# Shaping a nanobody against a helical DUF2564 protein

An arginine stood out from a helical surface otherwise rich in glutamates, small polar residues and hydrophobic patches. This was the binding site on the target, a DUF2564 family protein from Bacillaceae. Every structure and outcome here was computed, and no binding was measured.

Target sequence: MYVLTNEENEVYTGYNDIQDLNMSIQSAQKIVGRATMSMDEEQLEGATQAVSEARSKLVDANANSTGFDNEFLQQSEKLLSQCEEQLNEAKQ

Starting nanobody: QVQLVESGGGLVQPGRSLRLSCAASGYISSGNDMAWYRQAPGKQRELVASITSYGYILYADSVKGRFTISRDNGKNTVYLQMNSLKPEDTAVYYCNVIGHNYWGQGTQVTVSS

Structure prediction before any mutation:
Amino acid sequence: MYVLTNEENEVYTGYNDIQDLNMSIQSAQKIVGRATMSMDEEQLEGATQAVSEARSKLVDANANSTGFDNEFLQQSEKLLSQCEEQLNEAKQ
Amino acid sequence: QVQLVESGGGLVQPGRSLRLSCAASGYISSGNDMAWYRQAPGKQRELVASITSYGYILYADSVKGRFTISRDNGKNTVYLQMNSLKPEDTAVYYCNVIGHNYWGQGTQVTVSS
Repeated sequence: MYVLTNEENEVYTGYNDIQDLNMSIQSAQKIVGRATMSMDEEQLEGATQAVSEARSKLVDANANSTGFDNEFLQQSEKLLSQCEEQLNEAKQ
Repeated sequence: QVQLVESGGGLVQPGRSLRLSCAASGYISSGNDMAWYRQAPGKQRELVASITSYGYILYADSVKGRFTISRDNGKNTVYLQMNSLKPEDTAVYYCNVIGHNYWGQGTQVTVSS
């Protein structure tokens, strides 16, 4: 395998995608927690957007999965589903 | 171990419709998210649509308003209704359970006059 490893950007692209997903999930969890405690409509909309952005990153990371990251992707999916469930409960 | 069978592809004229089906079999945790991806020759696999067990849906911008993903309740079966097909929709279409690295043969969709 020769990856364009001399292009540090190429080597870190996969790493950056995983780190971006992880950070987006953590951010979404925090924003959802605040929004569901406040029940503020603007915060609930912000939380909805944050969860949507994280899910977009999840499905993109999944498209190029090699199998070594299956457990991380499965855990990420579960965490996002919990966020979506909390938001759905709050909006009722 | 998960096995996925895609079906419903074919050759159609622009503006026509196709309905893809995906049946998942084998051991699958309940509540898994499912998605349709596509890959055109010489291009990377890209998301078309995804649907969670709770019914949350995400579409690629290029297919919004033309494609509809749906899921049979209580089953690991997902559908993709593709309306107003364009030549740029030509690709092999794959379904996938998110977080499970299994990619079947896919189903070919060709949109050509």

Numbering runs sequentially along each chain, without an antibody scheme. Mutations always refer to the binder, and each round was compared with the parent, the best design up to that point.

## 1. D33S

The prediction was that D33S strengthened binding. In CDR1, D33 had formed a salt bridge with the target's R55 while lying against the like-charged E77. Serine hydrogen-bonded to both, although binder Y54 lost its packing on target S81. Relief of repulsion probably outweighed the lost salt bridge, and the mutation was kept.

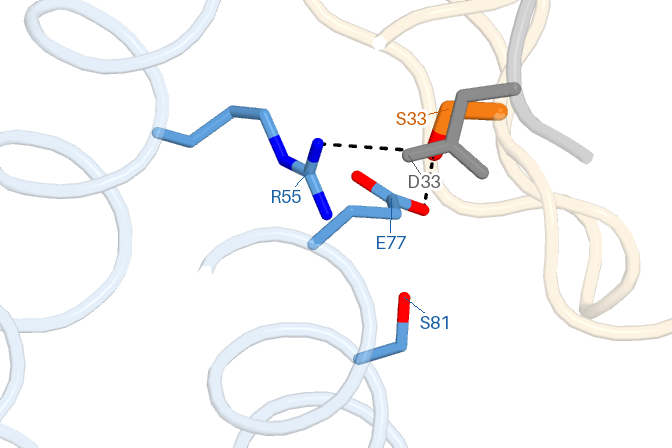
D33S near target R55, E77 and S81, with the old side chain gray, the new one orange and target residues blue. Only one of the repeated predictions is pictured each time, with dashes for its possible hydrogen bonds; the text goes by what most predictions agree on, which may be fewer bonds.

## 2. T52S and Y56L

What T52S and Y56L did, basically, was boost predicted binding. In CDR2, threonine had only grazed the target's R55 and E84, whereas serine packed on R55 and hydrogen-bonded to E84. Leucine retained tyrosine's contact with E84 and added R55, while binder Y54 also reached E84. Smaller side chains may have let the loop settle closer. Both were carried forward, their separate contributions unknown.

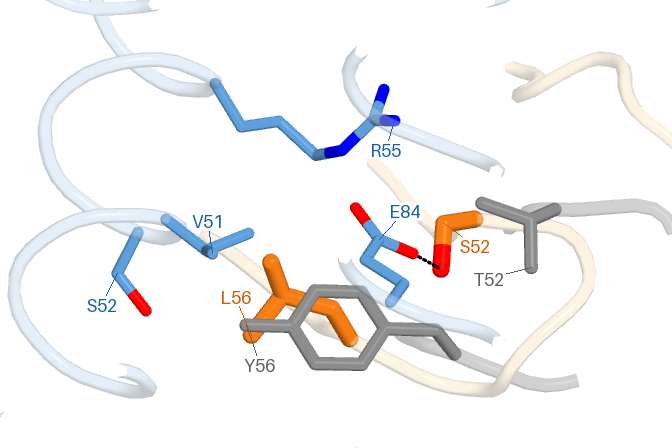
T52S and Y56L beside target V51, S52, R55 and E84.

## 3. L58Q and G99H

With L58Q and G99H included, the binder was predicted to fall far below the parent. Glutamine in CDR2 preserved leucine's packing on target R55 and S56 and added hydrogen bonding to target S52. In CDR3, histidine rested on target E77, but glycine's backbone hydrogen bonds to target N62 and Q74 vanished. That loss was a plausible cause, though neither mutation was tested alone.

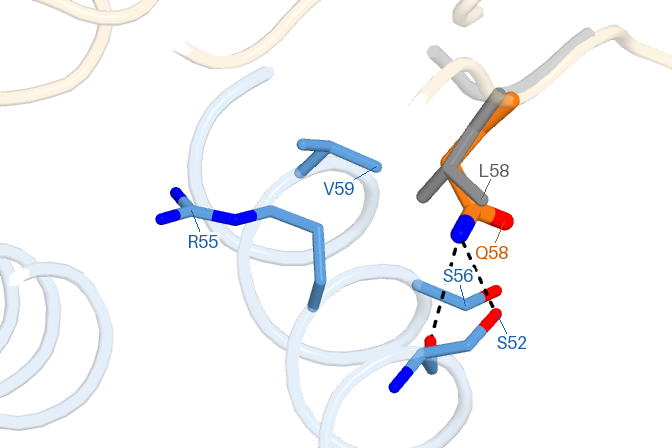
L58Q with target S52, R55, S56 and V59.

## 4. G99A

Introduced alone, G99A left the predicted affinity about the same. Alanine preserved the backbone bonds to target N62 and Q74 and added packing on L73 and Q74, while binder S33 lost its bond to target R55. A methyl group apparently fitted here, but the parent stayed.

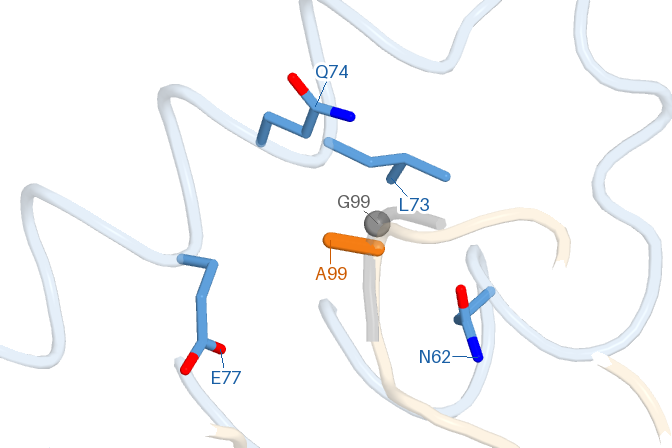
G99A among target N62, L73, Q74 and E77.

## 5. N32D, S33E, S50D and L58Y

The prediction was that N32D, S33E, S50D and L58Y together weakened binding greatly. No reliable pose emerged, so new contacts could not be read. Acids at 32 and 33 may have been repelled by the target's E77, but aspartate near the target's hydrophobic V59, or the bulky tyrosine, could also have contributed.

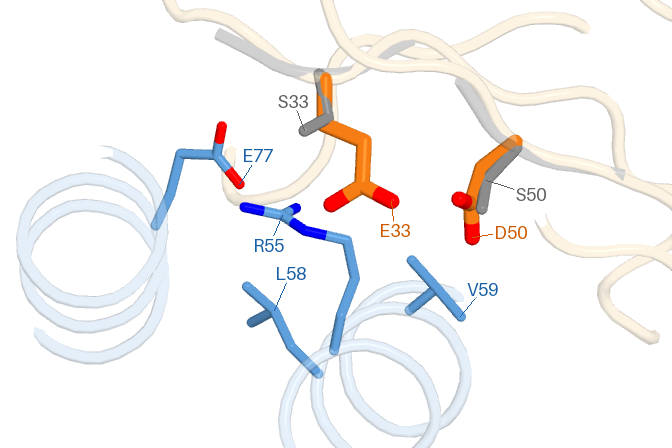
S33E and S50D, laid onto the parent's pose, near target R55, V59 and E77.

## 6. S33N and S52H

S33N and S52H sharply reduced predicted binding. Asparagine bonded to target E77 but no longer to R55, and histidine packed on R55 without serine's bond to E84. Binder Y54 also lost a hydrogen bond to target E85, and binder L58 left target S56. The larger side chains probably fitted less well around the arginine.

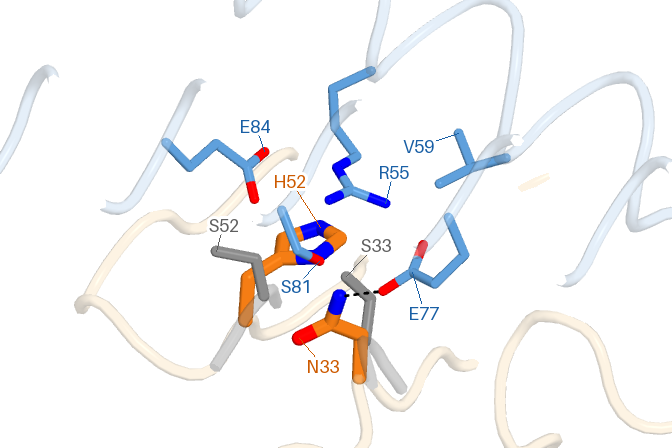
S33N and S52H around target R55, E77 and E84.

## 7. G31L

Carrying G31L, the binder was expected to track the parent closely. This CDR1 glycine had only brushed target E77 and S81, and leucine found no stable contact. The position seemed peripheral, and the mutation was not kept.

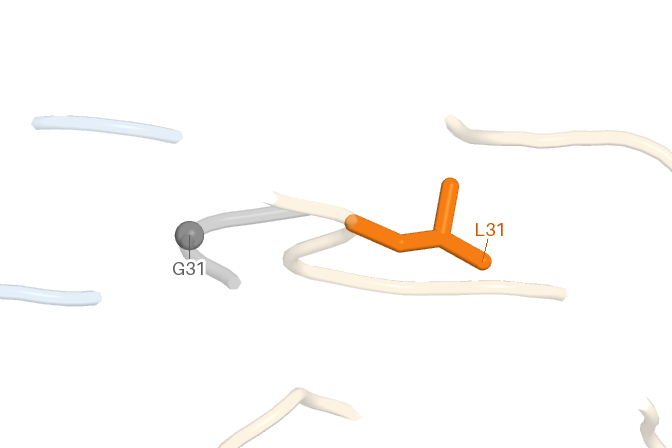
G31L, with the parent laid onto the new pose and no target residue near enough to draw.

## 8. N96T and G99Q

Introduced together, N96T and G99Q severely compromised the predicted affinity, and the variant could not be placed with confidence. In the parent, both CDR3 positions had hydrogen-bonded to the target's N62. Threonine may have been too short to reach it, or glutamine too large to let the backbone approach.

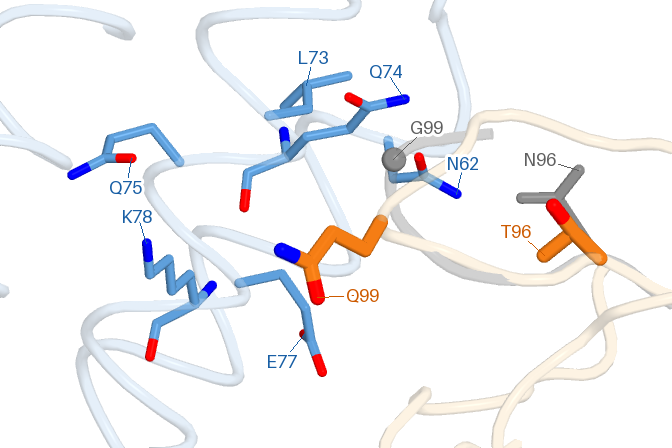
N96T and G99Q, laid onto the parent's pose, near target N62, L73 and Q74.

## 9. S52R and Y54Q

The models suggested that S52R and Y54Q weakened binding greatly. Arginine formed a salt bridge with target E84 but sat near the positive R55. Glutamine merely skimmed target E85, where tyrosine had hydrogen-bonded while packing across S81, E84 and E85. The pose shifted, and binder S33 and L56 lost contact with R55. Repulsion and lost aromatic packing were both plausible causes.

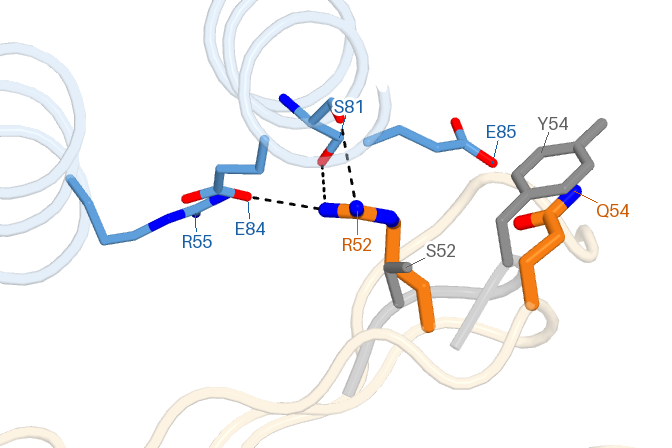
S52R and Y54Q near target R55, E84 and E85, with the parent laid onto the new pose.

## 10. G31L and I98V

What G31L and I98V did was leave predicted binding roughly as it was. Leucine again lacked a lasting contact. In CDR3, valine still packed on target L58 and N62 but gave up V59, and binder Y54 lost its bond to target E85. The shorter hydrophobic side chain appeared tolerable, but neither mutation was adopted.

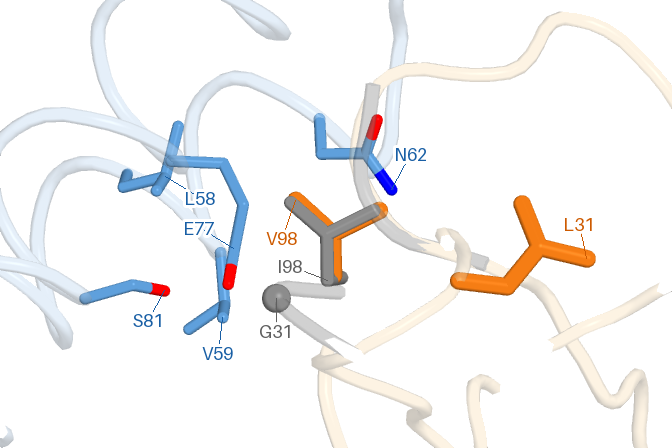
G31L and I98V with target L58, V59, N62, E77 and S81.

## 11. S52H and Y54N

With S52H and Y54N, the binder was predicted to underperform the parent. Histidine traded serine's bond to target E84 for bonds to R55 and E77, while asparagine bonded to E84 instead of E85. Contacts appeared elsewhere, but binder S33, L58 and I98 lost theirs with target R55, S56 and L58, respectively. The new polar contacts apparently did not compensate.

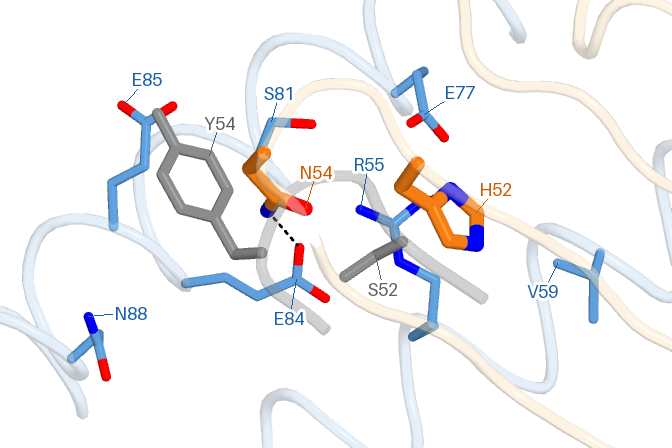
S52H and Y54N beside target R55, E77, E84 and E85.

## 12. N32T and L56K

N32T and L56K gave a lower predicted affinity. Position 32 stayed at the fringe of target E77. Leucine had packed on target R55 and E84, whereas lysine only grazed T48 and E84, and binder S52 and Y54 lost their hold on E84. The contacts pointed toward lysine as the likelier cause, despite its charge complementing the glutamate.

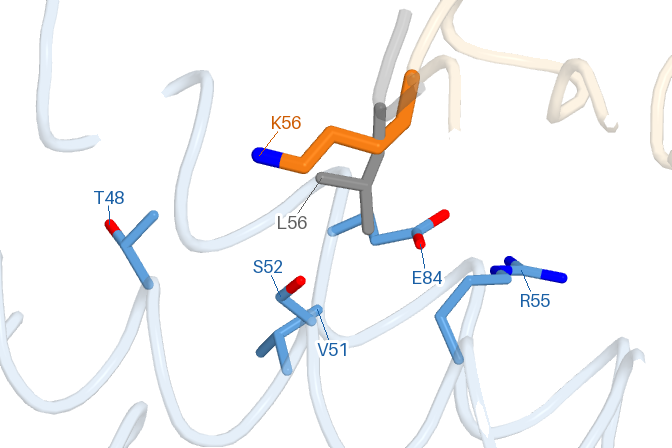
L56K near target T48, R55 and E84.

## 13. S33L, Y54P, L58F and I98T

The prediction was that S33L, Y54P, L58F and I98T weakened binding drastically, leaving no trustworthy pose. Leucine could not reproduce serine's side-chain hydrogen bonds, proline constrained CDR2, phenylalanine added bulk, and threonine brought a hydroxyl to a hydrophobic patch. Any of these might have mattered.

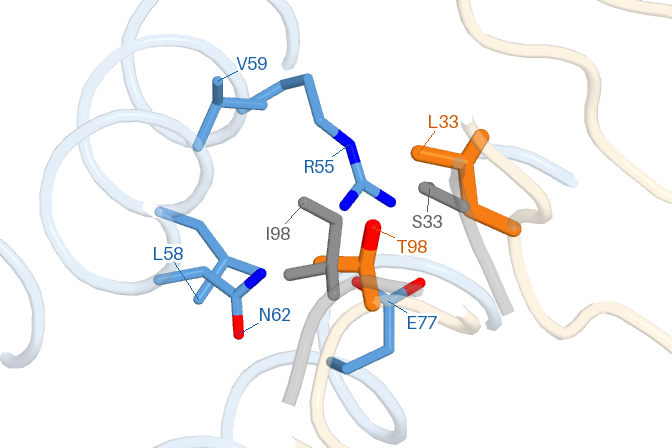
S33L and I98T with target R55, L58, V59, N62 and E77.

## 14. L58V, I98V, G99A and H100T

Together, L58V, I98V, G99A and H100T boosted predicted binding. V58 preserved the packing on target R55 and S56, and V98 held target V59 and N62 while releasing L58. A99 kept the backbone bond to target N62 and replaced the one to Q74 with packing on L73 and Q74. T100, like histidine, made only glancing contact.

Elsewhere, framework R45 gained a backbone bond to target N64, and binder L56 moved from target R55 onto V51 and S52. Binder Y54 lost its bond to target E85, and binder N101 left target G67. I98V and G99A had changed little in earlier rounds, so the gain may have needed the other mutations or the combination. All four were kept.

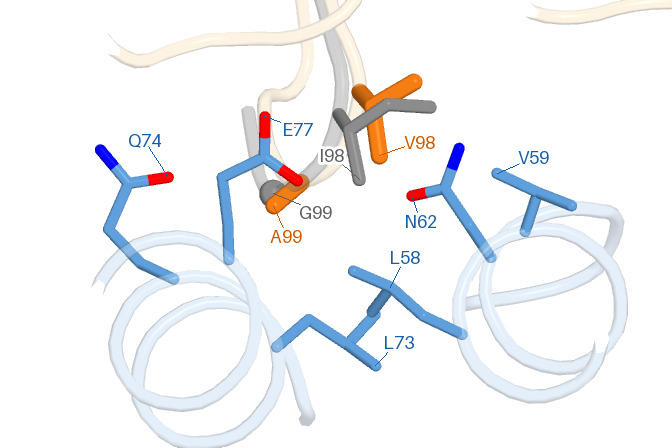
I98V and G99A against target V59, N62, L73 and Q74.

## 15. G31L and N32S

With G31L and N32S included, the binder was expected to roughly match the new parent. Leucine brushed target E77 and S81 as glycine had, while serine lost asparagine's faint contact with target Q74. Neither was retained.

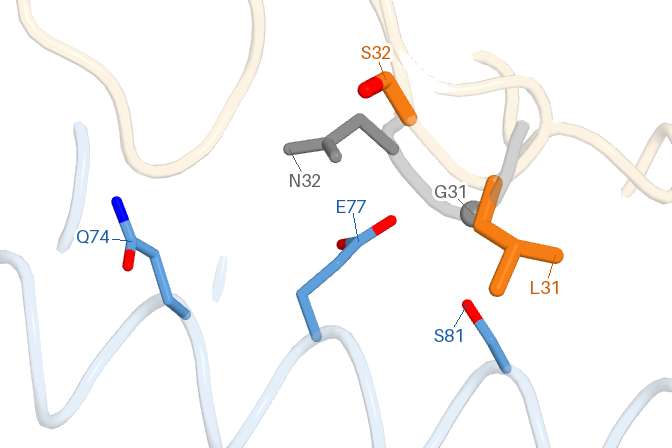
G31L and N32S near target Q74, E77 and S81.

## 16. Y54K and A99N

Introduced together, Y54K and A99N cut the predicted affinity heavily, and no dependable pose was found. Lysine removed the ring lying on target E84, E85 and N88, while asparagine enlarged the residue facing target N62, L73 and Q74. Crowding at 99 would fit the histidine and glutamine variants too, although none was tested alone.

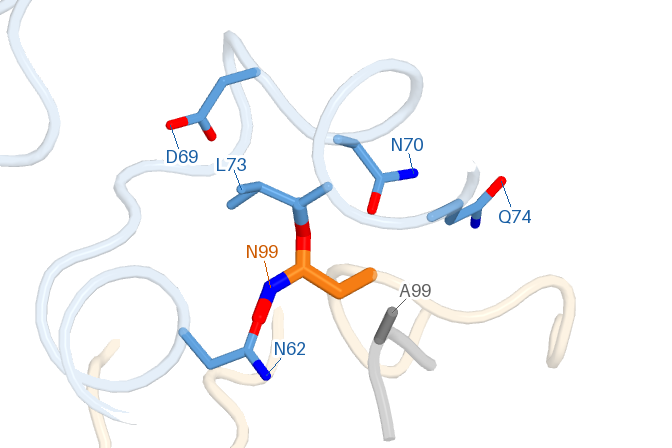
A99N among target N62, N70, L73 and Q74.

## 17. N32S

The prediction was that N32S alone left binding essentially unchanged. Serine just reached target E77, and losing the light touch on Q74 seemed immaterial. The parent stayed.

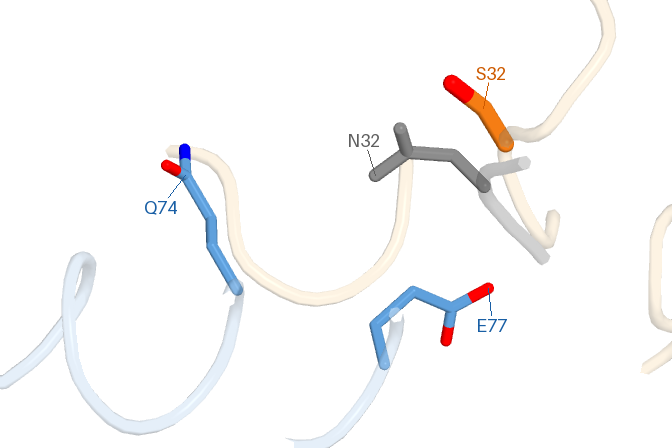
N32S beside target Q74 and E77.

## 18. G31L

G31L alone also left predicted binding much as it was. Glycine had skimmed target E77 and S81, and leucine skimmed only E77, so its added surface apparently went unused. It was not adopted.

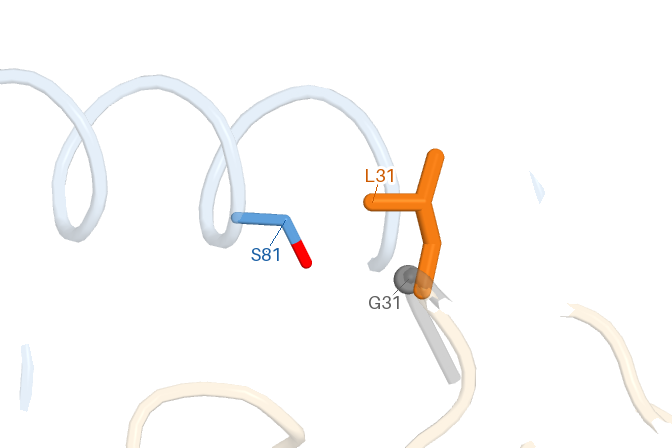
G31L near target S81.

## The resulting design

The best design came from round 14 and carried D33S, T52S, Y56L, L58V, I98V, G99A and H100T. It was predicted to bind far better than the start, through a confidently modelled interface.

Final sequence: QVQLVESGGGLVQPGRSLRLSCAASGYISSGNSMAWYRQAPGKQRELVASISSYGLIVYADSVKGRFTISRDNGKNTVYLQMNSLKPEDTAVYYCNVVATNYWGQGTQVTVSS

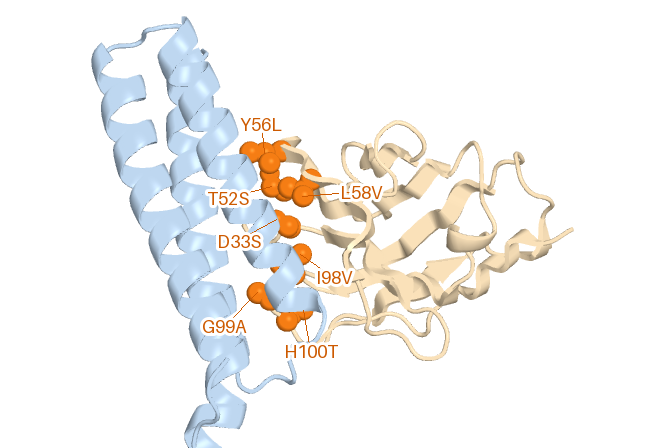
The final complex, with the target pale blue, the binder pale orange and side chains differing from the start as orange spheres.

## What this target wants

Around the target's R55, the predictions favored small, neutral hydrogen-bonding side chains: serine at binder 33 linked it with E77, and serine at 52 with E84. They also favored tyrosine at 54 against target E84, E85 and N88, and compact aliphatic residues at 56, 58 and 98 along the helix from target V51 to N62.

The target's N62 was the other hub, hydrogen-bonded by binder Y37, N96 and the backbone of 99, where glycine or alanine fitted. Framework Y37, R45 and L47 covered target V59, A63 and N64, and binder N101 bonded to target N70, though these binder positions were never varied. Positions 31 and 32 offered little.

The predictions argued against an acid at 33 and, on evidence from combined mutations, against bulk at 52 or 99, replacing Y54, and adding positive charge to CDR2 just because the target's glutamates lay nearby.